A lone histidine sits in a loop of this ABC transporter, between phenylalanines on one side and leucines and aspartates on the other. Its ring offers a binder both a flat surface and a hydrogen-bonding partner.

The target: MSVASGECVAILGHSGSGKSTLLNLIAGLDRPSSGSVTVDGTRVDRLGEAGSAKYRRASIGMIFQFFHLLDDLTVLDNVMVPARLAGMGKGEAKRRAVELLGSLGIDRHAGAYPQRLSGGQRQRVAVARALMNKPALLLADEPTGALDSNSAEGVRRLLLDLNSEGQTILLVTHDAQLAASTAHRTIELVDGAVERDVVNDCGGAGPAARTPLTRPTGAVG

The starting minibinder, 63 residues long: MLKLSNARALAKAIKFSKSPYNDVKEYIKFLLSKEELEELKEYVKENPDKSDLVDIVEEILEE

Folding the sequences together gives this model.
Amino acid sequence: MSVASGECVAILGHSGSGKSTLLNLIAGLDRPSSGSVTVDGTRVDRLGEAGSAKYRRASIGMIFQFFHLLDDLTVLDNVMVPARLAGMGKGEAKRRAVELLGSLGIDRHAGAYPQRLSGGQRQRVAVARALMNKPALLLADEPTGALDSNSAEGVRRLLLDLNSEGQTILLVTHDAQLAASTAHRTIELVDGAVERDVVNDCGGAGPAARTPLTRPTGAVG
Amino acid sequence: MLKLSNARALAKAIKFSKSPYNDVKEYIKFLLSKEELEELKEYVKENPDKSDLVDIVEEILEE
């Protein structure tokens, strides 16, 4: 399978379909048993462990179902973490984090702790965190799964807006309506194999020129 | 603040009273290299009120 730069693609599947395995392969958290994985010109399957961690910090923005915000840090500090670990100076990281929080409509909460936030607000903080290092690819793992319907719609709209601005997005979900309404294409996984690859009518901006994202041949092993 | 080694600075900030075990585990697994995880483990062993973080790090390193 491949994902073009600026494309939003959904991986649709049930528990045990191989979507988590595919996501881990793309993030460099796991190695394919055969085949290759290439993201933004980098052979991810060839990276050592330290190289994979650097790759994840530089090239992958990750949005988790359960946010994984550090409750002992402020919103601002949570957003800054990946940039500071990548060596960005404190002043630069703060300016960028404030800018991202502002564009996501949550800058007024910068000094708050995650416990004071709604699930939708926490997910917007997680999105800001994922965007700090200007990732080539934004991976969203069930990004609305822990949200009420109003908050889920807000996050869906946010993903559409990011994609319309050129962000490549891979959305992993079991929710067929989210997939169809958010992504340009839906790739349906069954038992670790691509069952279907369908172009959607109502996703974000049309596809840009294709750039191979990954080829996880036998990856579900 | 992440002024010190990344692992030590992160460990000082995490108190566990409010963050679920799996949420911390999945984020630090994504975030840190094995070298940084080993530093975190050694730092946390010297601080018994962070015993859940030791368990989390050991679980990641055994995977």

All structures and effects on binding here are computed predictions, not measurements. Each variant adds mutations to the best binder so far, called the template.

Problem: What does Asp23Pro/Leu32Asn/Glu36Asp do to the starting design?

Solution: It is predicted to impair binding, and the binder cannot be placed reliably. In the template, Asp23 hydrogen-bonds to target His68, and Glu36 forms a salt bridge with target Arg57. Proline cannot make that hydrogen bond, which may contribute.

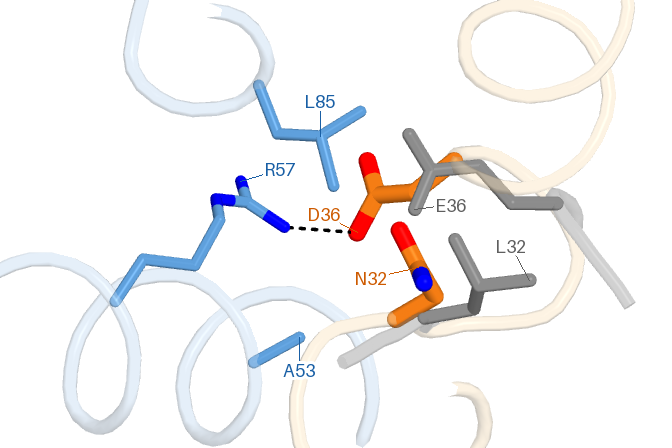
Leu32Asn and Glu36Asp, with old side chains gray, new ones orange, and target Ala53, Arg57 and Leu85 blue. In every panel, a dashed line is a polar contact in that particular model; the discussion ignores those that don't recur across predictions.

Problem: How does Ala13Lys/Ser19Tyr/Leu32Asp fare?

Solution: Predicted affinity decreases sharply, with no dependable structure. The template's Ala13 rests on target Leu73, while Ser19 hydrogen-bonds to the backbone of target Asp71. Bulkier side chains may fit these loop positions poorly.

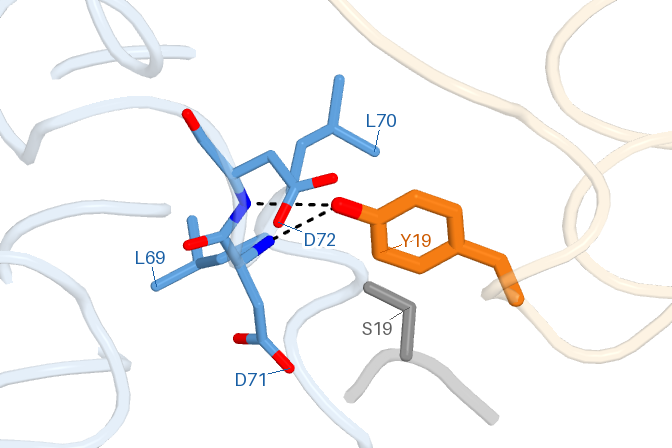
Ser19Tyr beside target Leu69, Leu70, Asp71 and Asp72.

Problem: What about Asn6Ser/Asp23Gln/Tyr43Trp?

Solution: This combination is predicted to be neutral, so the template stays. Gln23 lies against target Phe66 and His68, and the binder's Glu26 takes over hydrogen bonding to the histidine. Ser6 loses most of asparagine's contact with target Leu85, perhaps cancelling a gain. Position 43 makes no lasting contact either way.

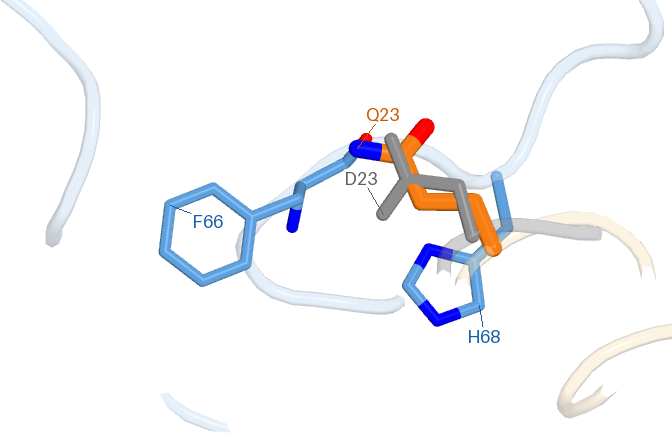
Asp23Gln with target Phe66 and His68.

Problem: What happens with Ala9Thr/Asp23Gln?

Solution: The pair is predicted to improve binding and becomes the template. Gln23 and Glu26 rearrange as before. In the first helix, Thr9 reaches target Leu73, which alanine did not, and the binder's Ala13 gains contact with target Leu70. Threonine's methyl group plausibly suits this hydrophobic patch, though neither mutation is tested alone.

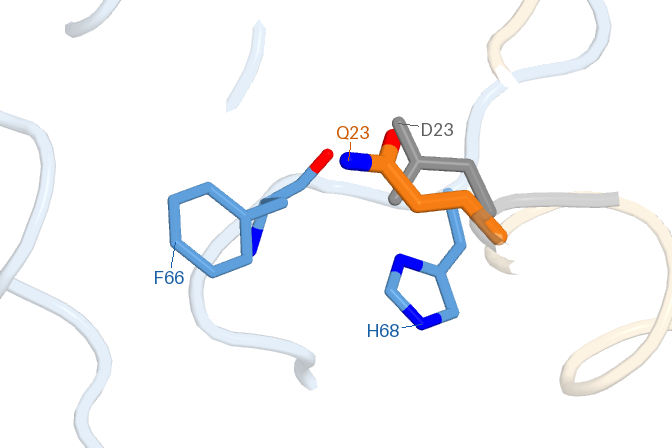
Asp23Gln next to target Phe66 and His68.

Problem: Where does Ser5Tyr/Ser17Tyr/Ser19His rank?

Solution: It ranks lower than the new template. His19 leans on target Leu70 and Asp71 but gives up serine's hydrogen bonds to the backbone of target Leu69 and Asp71, a likely cost. Neither tyrosine adds substantial contact.

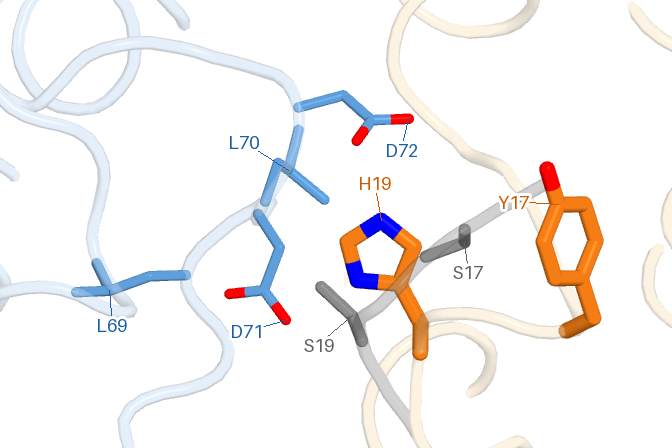
Ser19His and Ser17Tyr with target residues Leu69 through Asp72.

Problem: What is the effect of Ser19Asn/Gln23Lys?

Solution: It is predicted to be strongly deleterious, and the binder's placement is uncertain. Both original residues touch the target's His68 loop, so replacing them together may disturb that fit.

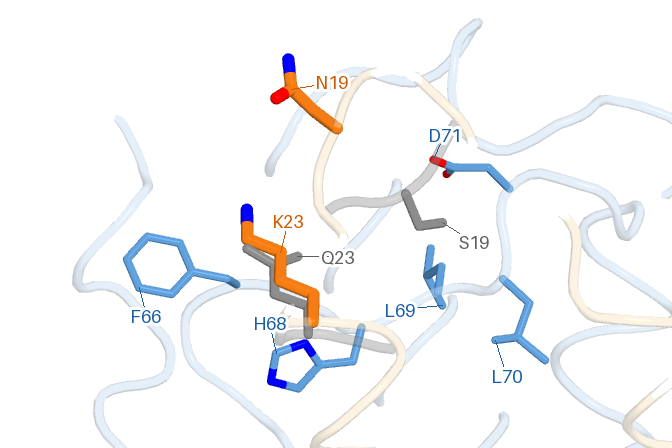
Gln23Lys and Ser19Asn with target Phe66, His68, Leu69 and Asp71.

Problem: How does Lys18Val/Phe30Gln/Leu31Met compare?

Solution: It ranks far lower, without a trustworthy complex. In the template's second helix, Phe30 nestles against target Arg56, Ile60 and Met62, and Leu31 meets target Leu85. Polar glutamine probably covers this largely greasy surface poorly, although the other mutations may share the blame.

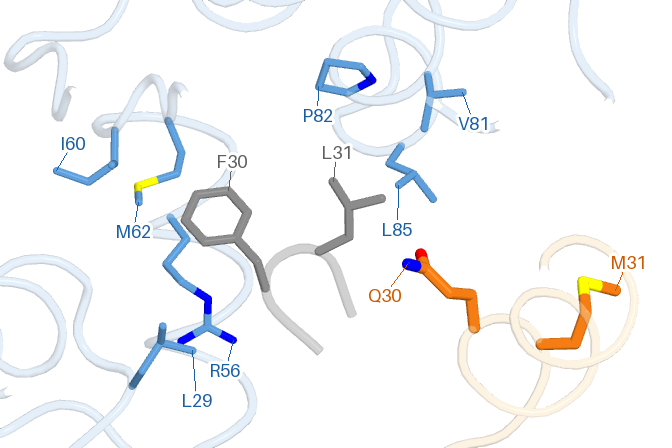
Phe30Gln and Leu31Met laid onto the template's pose, with target Arg56, Ile60, Met62 and Leu85.

Problem: What follows from Ser19Arg/Gln23Arg/Phe30Ala?

Solution: Predicted affinity drops steeply, and no clear binding mode emerges. Alanine removes the ring that covered target Ile60 and Met62, while the long arginines may crowd the target's His68 loop.

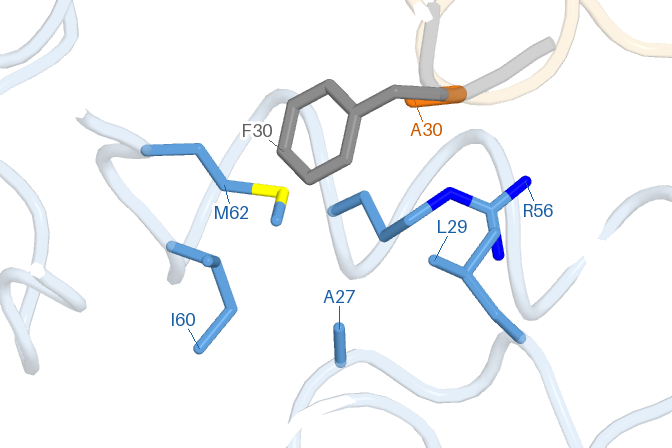
Phe30Ala with target Leu29, Arg56, Ile60 and Met62.

Problem: What does Asn6Glu/Gln23Ile/Glu36Asp do?

Solution: It is predicted to impair binding. Glu6 still touches target Arg84 and Leu85 but, lacking asparagine's amide donor, loses the hydrogen bond to the Arg84 backbone. Ile23 keeps contact with target His68 but not Phe66. Asp36 preserves the salt bridge to target Arg57, making the other mutations likelier causes.

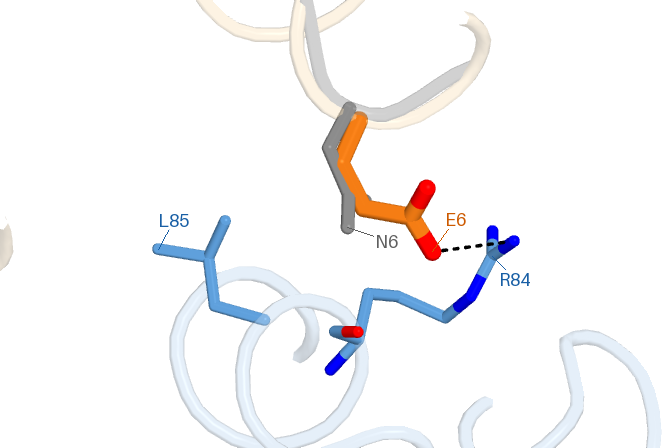
Asn6Glu beside target Arg84 and Leu85.

Problem: And Asn6Asp/Gln23Asp?

Solution: Predicted affinity decreases. Asp6 loses the backbone hydrogen bond and only grazes target Arg84 and Leu85, while the binder's Thr9 slips off target Leu73. Asp23 reclaims the bond to target His68 from Glu26 but leaves target Phe66. Amides seem to suit these positions better than acids.

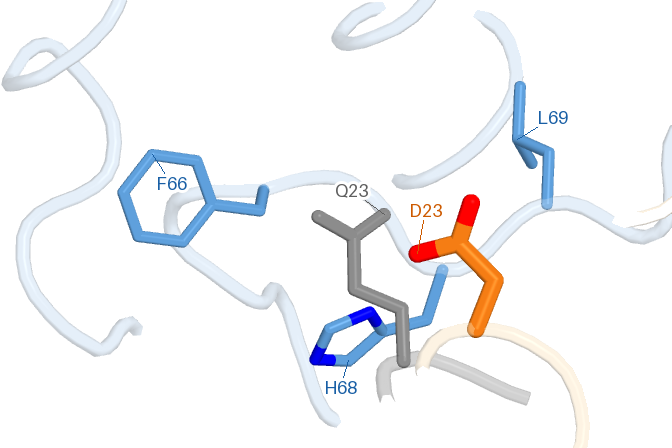
Gln23Asp with target Phe66, His68 and Leu69.

Problem: How does the template respond to Leu2Ile/Glu36Met?

Solution: The pair is predicted to impair binding severely. Met36, in the third helix, still touches target Arg57 but has no charge to pair with it. Leu2 had only a glancing contact to lose, so the missing salt bridge is the more plausible explanation.

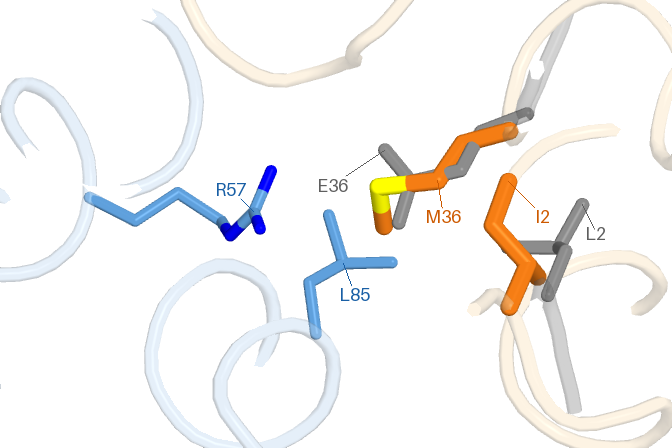
Glu36Met and Leu2Ile with target Arg57 and Leu85.

Problem: What comes of Asn6Ala/Tyr27Ser?

Solution: This variant ranks far lower and has no reliable placement. The template's Tyr27 fits among target Phe64, His68, Leu70 and Arg129, a space serine is probably too small to fill. Alanine also removes the amide that bonded to target Arg84.

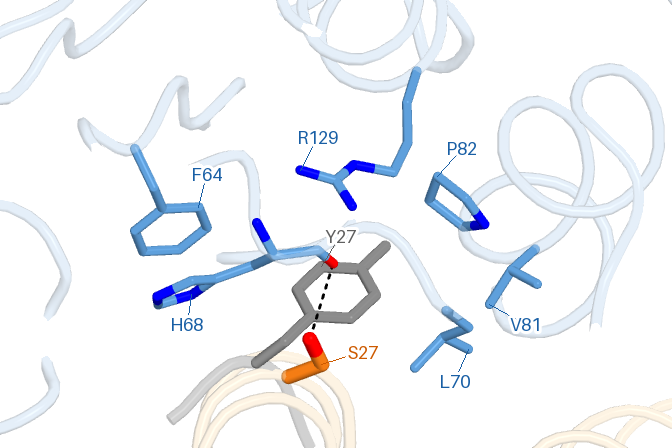
Tyr27Ser among target Phe64, His68, Leu70 and Arg129.

Problem: How does Ile14Asn/Phe30Gln/Lys34Asn fare?

Solution: It is predicted to be highly deleterious, leaving the complex ill defined. Losing Phe30's ring is again a suspect. Lys34 bonds to target Glu49 through its backbone, which asparagine could also do, and Ile14 hardly meets the target, though it might support the binder's fold.

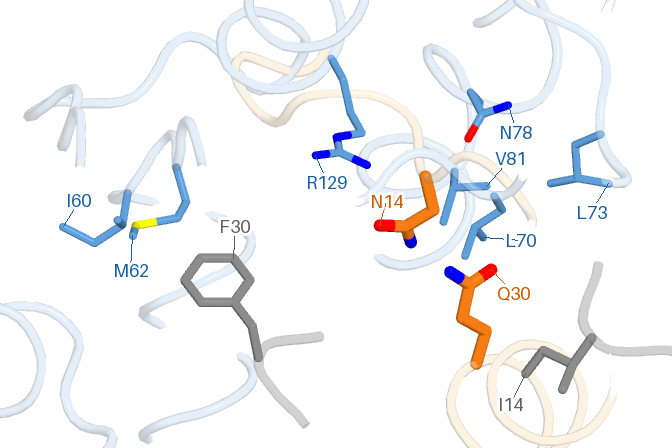
Phe30Gln and Ile14Asn laid onto the template's pose, with target Ile60, Met62, Leu70 and Leu73.

Problem: What about Lys3Ser/Phe16Gly/Pro20Asn?

Solution: Predicted affinity increases greatly, and this becomes the template. Asn20 hydrogen-bonds to target Asp71, where proline made no stable contact. Ser3 and Gly16 have no consistent partners, but the binder's Lys12 and Lys15 now settle against target Asp72, with Lys12 adding a backbone-to-backbone hydrogen bond. Ala13 leaves target Leu73. Adding glycine and removing proline may let the loop reshape, but no single mutation can be credited.

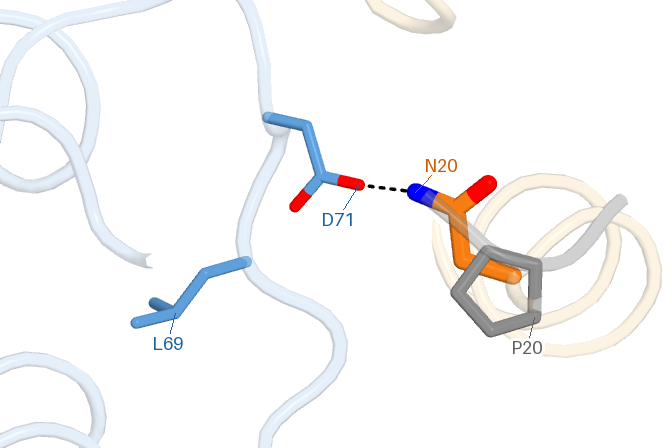
Pro20Asn with target Leu69 and Asp71.

Problem: What is the effect of Glu26Ser/Asp49Gly?

Solution: It is predicted to be deleterious. Ser26 keeps the hydrogen bond to target His68, and binder position 49 has no steady partner, so local contacts do not explain the result. Elsewhere, Lys12 loses its hold on target Asp72, and Lys15 trades its salt bridge with that residue for a backbone hydrogen bond.

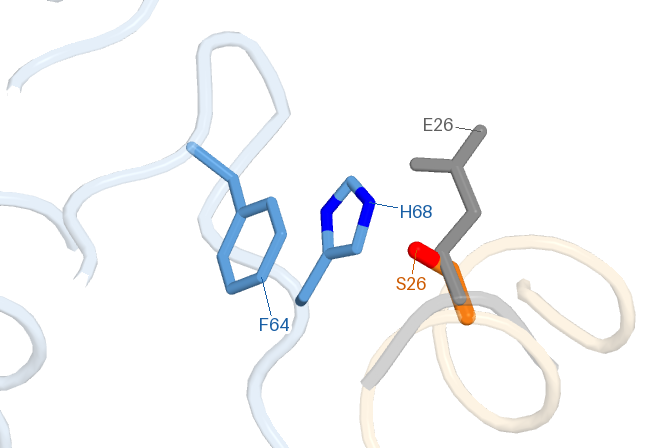
Glu26Ser with target Phe64 and His68.

The best design carries Lys3Ser/Ala9Thr/Phe16Gly/Pro20Asn/Asp23Gln. It ranks far higher than the start, with a confidently predicted interface.

Its sequence: MLSLSNARTLAKAIKGSKSNYNQVKEYIKFLLSKEELEELKEYVKENPDKSDLVDIVEEILEE

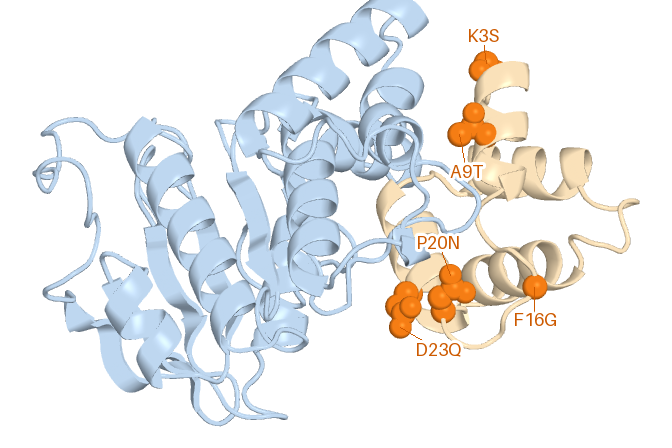
The final complex, with the target pale blue, the binder pale orange and side chains that differ from the start as orange spheres.

Because mutations always come in groups, individual preferences remain inferences. The predictions favor aromatic anchors on the binder's second helix: Tyr27 against target Phe64 and Leu70, and Phe30 against target Ile60 and Met62. Around them, they favor Asn6's amide at the target's Arg84 backbone, Thr9 on target Leu73, Gln23 and Glu26 at target His68, and an acid at position 36 facing target Arg57. Target Asp71 and Asp72 appear best served by Lys12 and a loop containing Lys15, Gly16 and Asn20. The predictions argue against shrinking the aromatic anchors, enlarging Ser19, placing charges at positions 6 or 23, or neutralizing Glu36.